# Side-chain swaps in a nanobody against a Paenibacillus amino acid decarboxylase

Target, an amino acid decarboxylase from Paenibacillus (possibly one domain of it): MLDVNYKGDVAILDLRESVLRGEHPKQELMQFVSEAKQGTVIEIHLPHRAEPLVAALESLGISSIINQLEDNHFRLMCVKM

Starting nanobody, numbered sequentially along the chain: QVQLVESGGGLVQAGGSLRLSCAASGSVSSILVVGWYRQAPGKERELVAAILLSGGATYYADSVKGRFTISRDNAKNTVYLQMNSLKPEDTAVYYCAAQDYDGDLDYWGQGTQVTVSS

Modelled complex:
């Protein structure tokens, strides 16, 4: 189950610990993005550069950008169009 | 196609130490996270510790914090679990498991028995 925190229209998901715990949020995450209200900014925090997630979002027509903020801290940003 | 082999288990008295090894072979460049899990008879399997192979971030279950240390040697494709101050309740089969970058594939070792006598 995803832990989503909202700040206005920004949905924030910090998955850094859950990835380390071996949780498999990819399907839940893709469902969340699919069901998100149009215009929602989605901000995802990850411990690694998740190129497969970028590719999955592209297959749904959603462009995303990943930036490295620190060692073991990456931020993926996309907007539900 | 990743193969994981655990070693280092055995019988030890309470208060003692053991070091487990998890040697990975095959497509090891695809591994993101290695975790140590344990399962005692009649209990659910539980995550004990995990390490991210890139960058080295770690996770520990509350029951082992301060006593167990996970580490890696990427040159040897091996992850270690140093277990100190062992208690009888640490008795279990210990498994290493690997998650790749896709997150859809789990690889498991065969397990190594750790028995802590009082």
């Amino acid at each position: 189950m995803l832990d989503v925190n909202y700040k206005g229209d920004v949905a924030i998901l910090d998955l850094r610990e859950s990835v380390l715990r071996g949780e498999h949020p990819k399907q839940e995450l893709m469902q969340f993005v699919s069901e998100a209200k149009q215009g929602t900014v989605i901000e995802i925090h990850l411990p690694h550069r998740a190129e497969p997630l970028v590719a999955a979002l592209e297959s749904l027509g959603i462009s995303s950008i990943i930036n490295q903020l620190e060692d073991n801290h990456f931020r993926l940003m996309c907007v539900k169009m | 196609q990743v193969q994981l082999v655990e070693s280092g288990g055995g019988l030890v008295q309470a208060g003692g130490s053991l070091r487990l090894s998890c040697a990975a072979s095959g497509s090891v460049s695809s591994i993101l996270v290695v975790g140590w899990y344990r399962q005692a008879p009649g209990k659910e399997r539980e995550l004990v510790a995990a390490i991210l192979l890139s960058g080295g971030a770690t996770y520990y279950a509350d029951s082992v914090k301060g006593r167990f240390t996970i580490s890696r040697d990427n040159a040897k494709n091996t992850v270690y679990l140093q277990m100190n101050s062992l208690k009888p309740e640490d008795t279990a089969v210990y498994y290493c498991a690997a998650q790749d970058y896709d997150g859809d594939l789990d690889y498991w070792g065969q397990g190594t028995q750790v028995t802590v006598s009082s």

All structures and binding outcomes here are computed from models of the complex, not measured.

## Across the three CDR loops

What do T58F in the binder's CDR2 and Q99Y and D106L in CDR3 do?

Prediction: The candidate is expected to be a weaker binder than the start. Each swap adds hydrophobic surface, but neither design docks convincingly, so contacts cannot explain the difference.

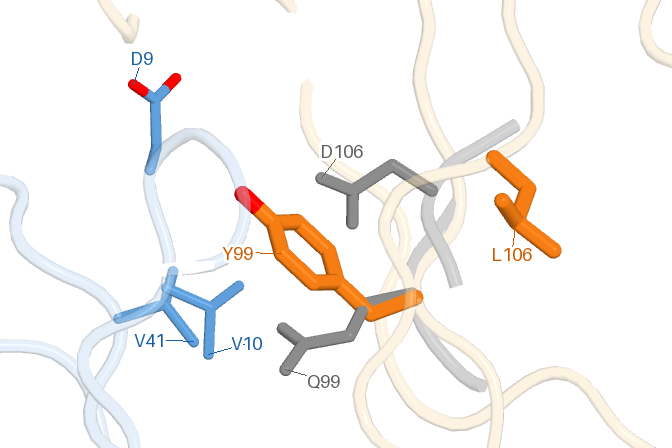
Q99Y and D106L near target D9, V10 and V41, with the old binder laid onto the new pose; close-ups show old side chains gray, new ones orange and target residues blue. Each close-up shows one of several predicted models, with close polar atoms joined by dashes; the text goes by what most predictions agree on, which may be fewer bonds.

What if Q99Y is paired with G55K in CDR2?

Prediction: Predicted binding is weaker. The swaps add a ring and a positive charge, and the binder's placement stays uncertain.

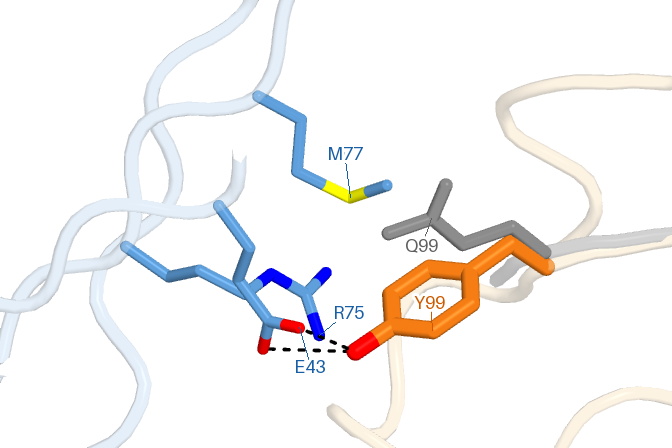
Q99Y near target E43, R75 and M77, with the old binder laid onto the new pose.

How do V33F in CDR1 and D102H in CDR3 fare?

Prediction: The pair is predicted to be deleterious. Rings replace a small branched side chain and an acid, with no reliable interface emerging.

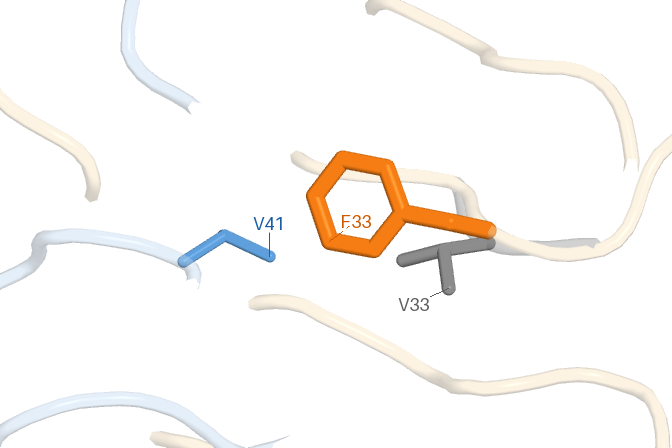
V33F near target V41, with the old binder laid onto the new pose.

What about Y101S and D106R, both in CDR3?

Prediction: This is a poorer predicted binder. It drops a ring and reverses a charge, but without a trustworthy pose the cause is unclear.

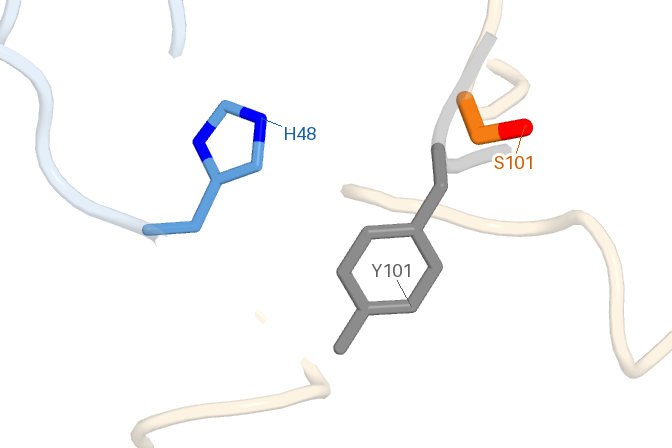
Y101S near target H48.

What happens with S54A in CDR2 and D106L in CDR3?

Prediction: They are expected to reduce affinity. Both remove polar groups, and the docking remains unresolved. The start is still the running best.

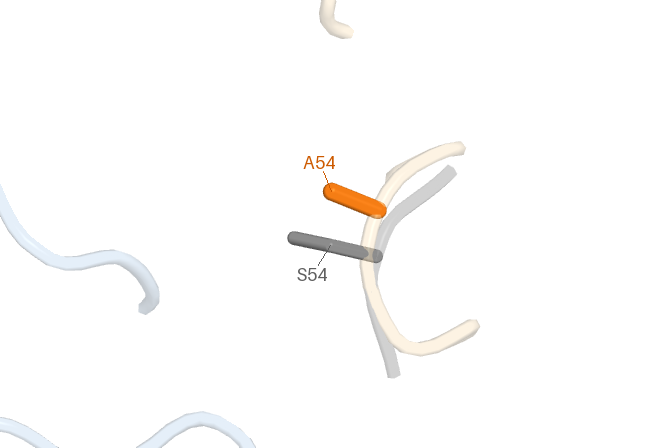
S54A, with no target residue close enough to be drawn.

## CDR3 and CDR1

How does the binder respond to Y101F and G103Q in CDR3?

Prediction: The candidate is expected to be a stronger binder and becomes the running best. A credible pose appears, with F101 against target V19, P25, K26 and H48, while Q103 makes no lasting contact. This largely nonpolar patch may suit a ring without tyrosine's hydroxyl. Replacing glycine could also restrain the loop, so neither swap can take sole credit.

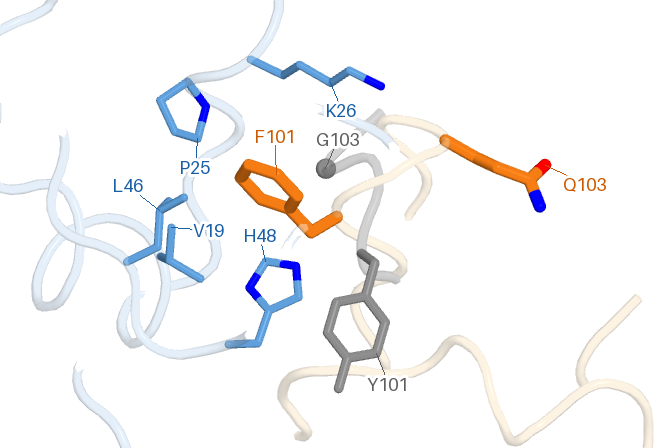
Y101F and G103Q near target V19, P25, K26, L46 and H48, with the old binder laid onto the new pose.

What follows from L32P in CDR1 and D104Y in CDR3?

Prediction: Predicted binding is weaker. In the running best, L32 rests on target V19 and H48, and D104 hydrogen-bonds to target Q27. The candidate has no dependable pose, perhaps because proline distorts CDR1 or tyrosine fits poorly where the acid sat.

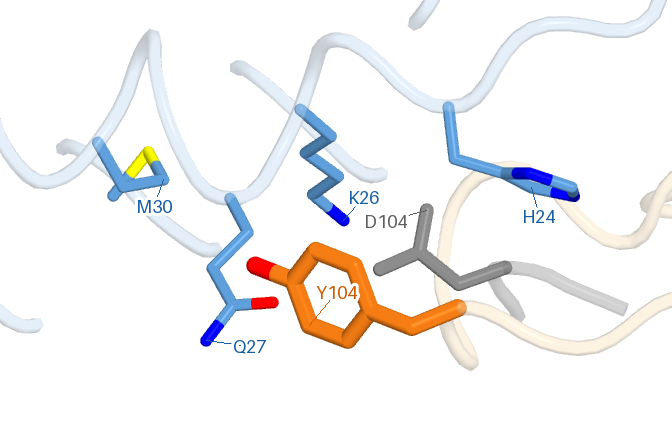
D104Y near target H24, K26, Q27 and M30.

What is the effect of F101T and D102T in CDR3?

Prediction: These swaps are predicted to be deleterious, and the docking becomes uncertain. Threonine probably cannot cover the target patch around V19 and P25 as F101 does, and no other large hydrophobic side chain is added to compensate. D102, which touches target P52 and bonds through its backbone to target K26, may matter too.

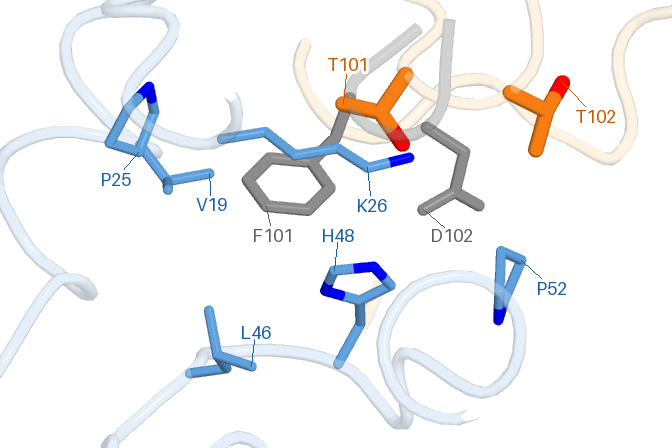
F101T and D102T near target V19, P25, K26, L46, H48 and P52, with the candidate laid onto the earlier pose.

## CDR2 and its neighboring loops

What do S54G in CDR2 and L105P in CDR3 do?

Prediction: The candidate is expected to be a much weaker binder. S54 only grazes target P47, as L105 does target H24, so these contacts hardly explain why the pose dissolves. Glycine loosens a backbone and proline constrains it, making altered loop shape a possible cause.

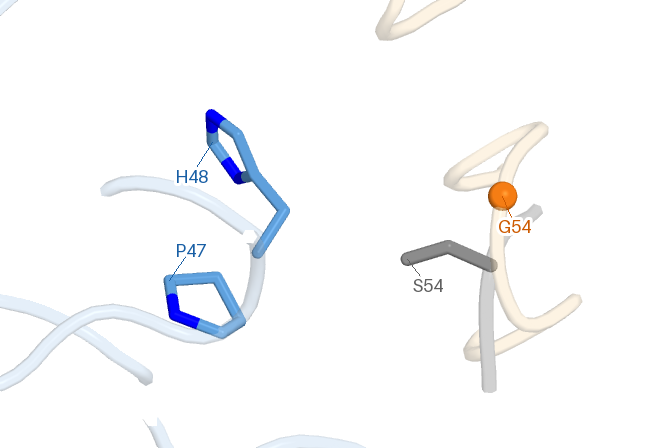
S54G near target P47 and H48.

How do L52F and A57E, both in CDR2, fare?

Prediction: They are expected to reduce affinity sharply, and no clear pose remains. Binder L52 lies against target P47 and N72, while A57 brushes target L20 and N72. A ring and a longer, charged side chain may crowd this region.

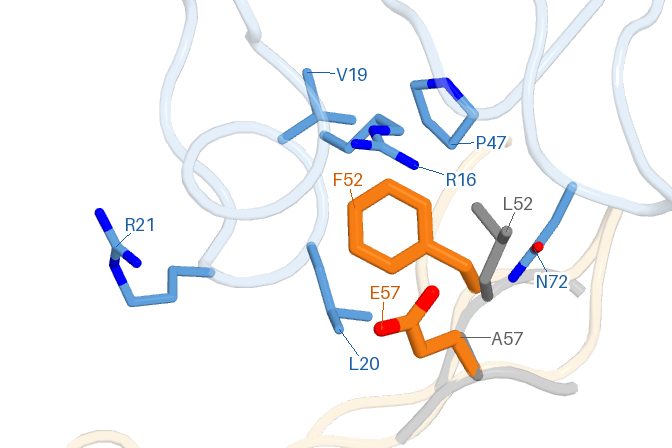
L52F and A57E near target R16, V19, L20, R21, P47 and N72, with the candidate laid onto the earlier pose.

What about L52V in CDR2 with D102I in CDR3?

Prediction: This is a far poorer predicted binder, with no settled placement. Valine offers target P47 and N72 a shorter but still nonpolar side chain. Isoleucine could in principle keep D102's backbone bond to target K26, though its branching may bend CDR3 differently. Either swap could be responsible.

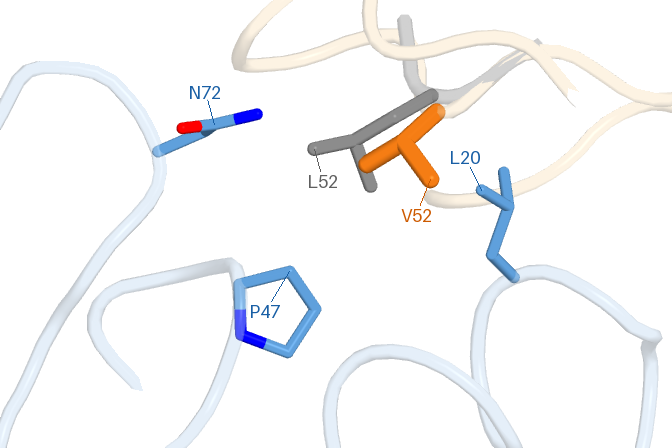
L52V near target L20, P47 and N72, with the candidate laid onto the earlier pose.

What happens when L52Y and A57G in CDR2 join D102N in CDR3?

Prediction: Predicted binding is much weaker, and the pose is unreliable. Tyrosine may be too bulky beside target P47, glycine removes A57's light touch on target L20, and asparagine neutralizes the acid near target K26. Their effects cannot be separated.

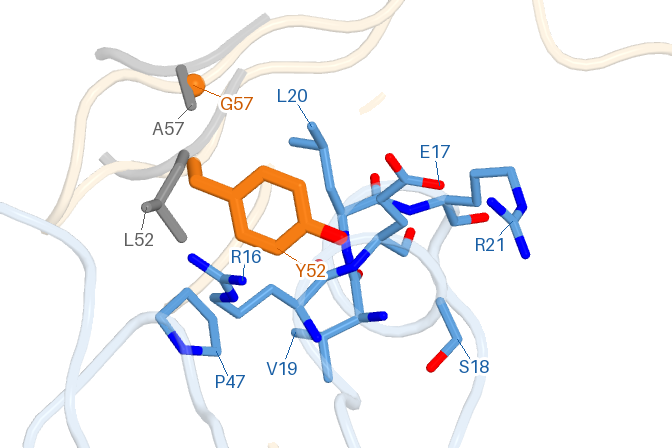
L52Y and A57G near target R16, E17, S18, V19, L20, R21 and P47, with the candidate laid onto the earlier pose.

How does the binder respond to I51R and Y59F in CDR2?

Prediction: The pair is predicted to be deleterious, leaving the placement in doubt. Y59 leans on target L20 and R21, and phenylalanine keeps its ring but loses the hydroxyl. I51 has only glancing contact with target L20. It usually points into a nanobody's core, where arginine could disturb the fold.

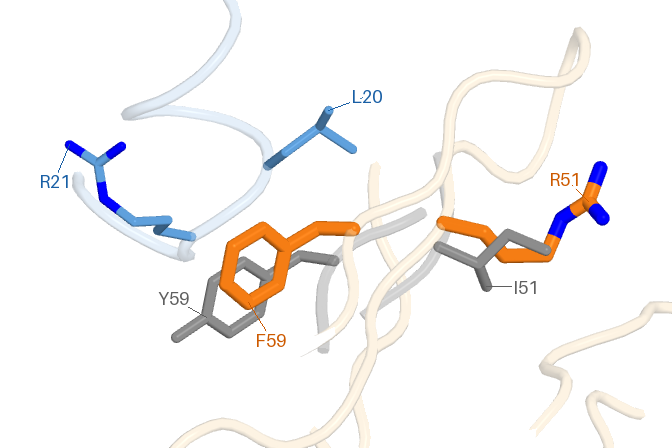
Y59F and I51R near target L20 and R21.

## CDR1 and its partner loops

What follows from L32A in CDR1 and D106R in CDR3?

Prediction: The candidate is expected to be a far weaker binder and has no convincing pose. Alanine trims the side chain that meets target V19 and H48. Arginine replaces an acid that touches and hydrogen-bonds to target H24, and its positive charge may be unwelcome near target R21.

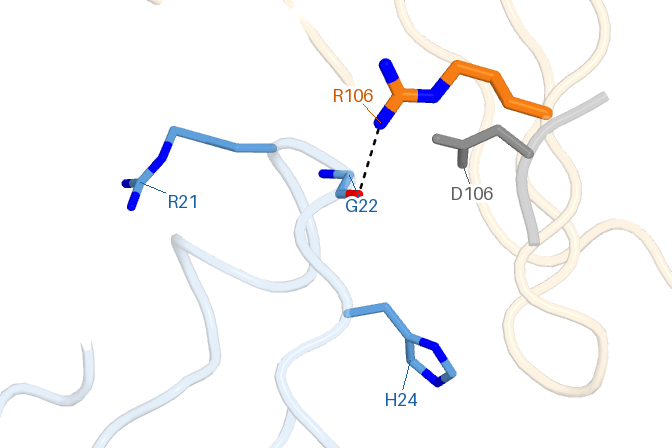
D106R near target R21, G22 and H24.

What is the effect of L32I and V33A in CDR1 with S54T in CDR2?

Prediction: Predicted binding is much weaker, with uncertain docking. Isoleucine changes the shape presented to target V19 and H48, alanine shrinks V33's cover of target V19 and L20, and threonine adds a methyl near target P47. Such modest changes together suggest a fit that is sensitive to shape.

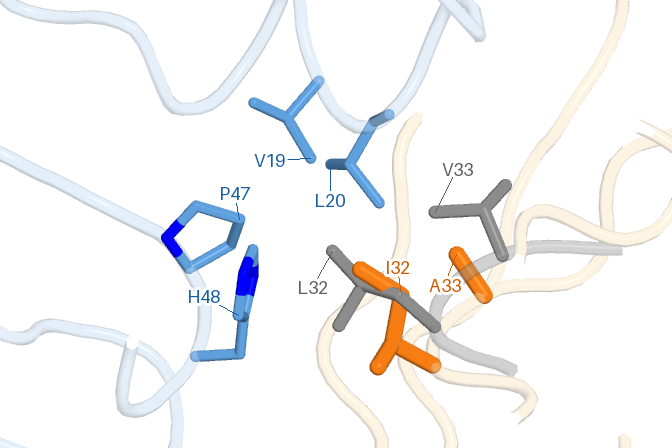
L32I and V33A near target V19, L20, P47 and H48.

## Within CDR3 and CDR2

What do F101S, Q103W and L105Y in CDR3 do?

Prediction: This is a far better predicted binder and becomes the running best. The pose shifts. Where Q103 had no stable partner, W103 takes over F101's patch of target V19, P25, K26 and H48, and also reaches target L15 and L46. It hydrogen-bonds to target H48 as well, while S101 sits against target P52. Y105 goes beyond leucine's faint contact with target H24, bonding to the backbone of target L20 and resting on target R21 and G22.

Elsewhere, binder G55 gains a backbone bond to target N72, A57 settles against that same residue, and Y59 meets target E17. Binder V33 leaves target V19, L52 leaves target N72, and Q99 loses its bond to the target's E23 backbone.

Tryptophan's broad ring and NH group plausibly suit a hydrophobic patch bordered by histidine, and serine may make room for it. That could explain why small residues at binder position 101 fare poorly in the earlier candidates, which lack W103, although no swap here is tested alone.

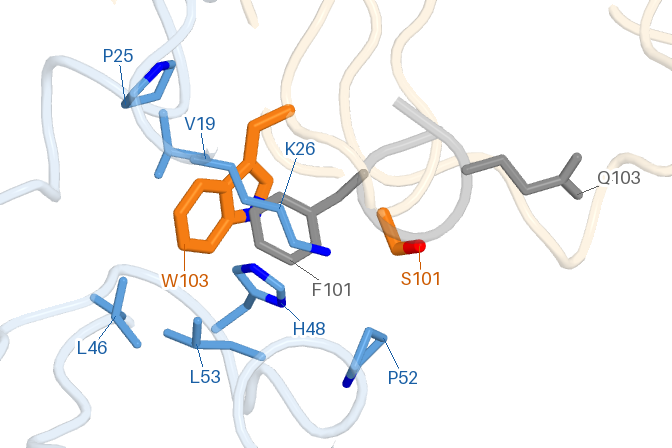
Q103W and F101S near target V19, P25, K26, L46, H48, P52 and L53, with the old binder laid onto the new pose.

How do L52S in CDR2 and D104E in CDR3 fare?

Prediction: They are expected to enhance affinity greatly, and both are kept. Like leucine, S52 touches target P47 and H48, but it adds a hydrogen bond to the P47 backbone. Binder S54 now meets target R49 and bonds to its backbone, A57 reaches target P47, and G55 loses its bond to target N72. E104 gives up aspartate's packing and hydrogen bonds with target H24 and lies against target P25.

A small hydroxyl-bearing residue may let CDR2 approach the target backbone in a way that leucine, valine, phenylalanine and tyrosine cannot. The credit is shared with D104E, however, and the earlier swaps at position 52 are made with other partners and a different CDR3.

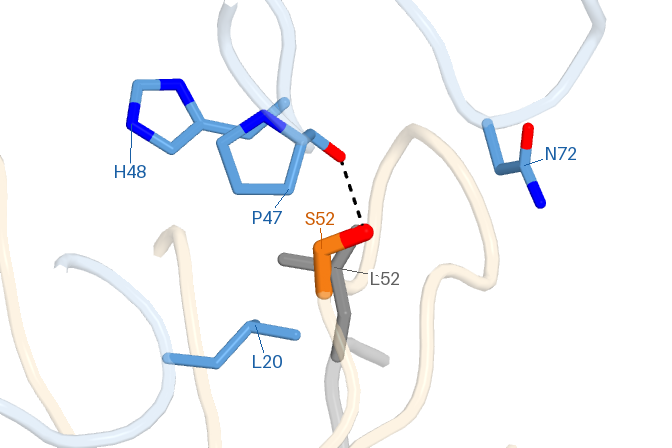
L52S near target L20, P47, H48 and N72.

## What this target wants from a binder

The best design overall carries L52S, Y101S, G103W, D104E and L105Y. It docks credibly and is expected to be a far stronger binder than the start.

Its sequence: QVQLVESGGGLVQAGGSLRLSCAASGSVSSILVVGWYRQAPGKERELVAAISLSGGATYYADSVKGRFTISRDNAKNTVYLQMNSLKPEDTAVYYCAAQDSDWEYDYWGQGTQVTVSS

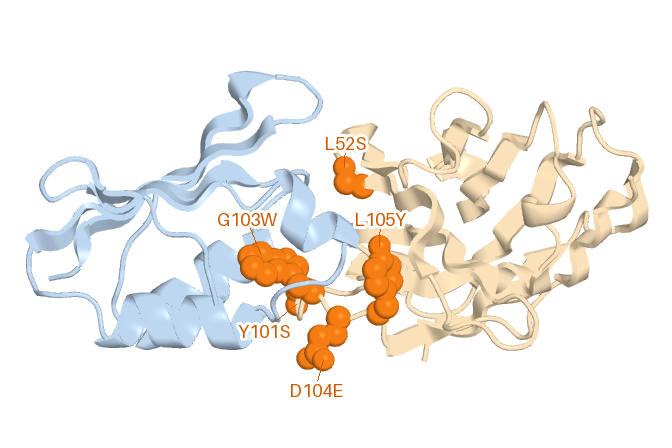
The whole final complex, with the target pale blue, the binder pale orange and side chains that differ from the start as orange spheres.

The predictions favor a large aromatic on the target patch formed by L15, V19, P25, K26, L29, L46 and H48. Binder W103 fills that role and bonds to H48, with a small serine nearby at binder position 101.

They also favor hydrogen bonds to the target's backbone. Binder S52 and S54 reach target P47 and R49, while Q99 and Y105 reach target V19 and L20. The backbones of binder S101 and D102 bond to target K26, and that of S29 to target R49.

Packing completes the modelled interface. Binder V33, A50 and Y59 surround target L20, binder L32 meets target H48 and R49, and framework L47 touches target R21. Small A57 and acidic E104 rest on the target's prolines, P47 and P25.

On evidence from combined swaps only, the predictions argue against rings or valine at binder position 52, proline at 32 or 105, and arginine at 51 or 106. They also disfavor replacing D102, reshaping L32 and V33, or shrinking position 101 without another ring to cover the target's hydrophobic patch.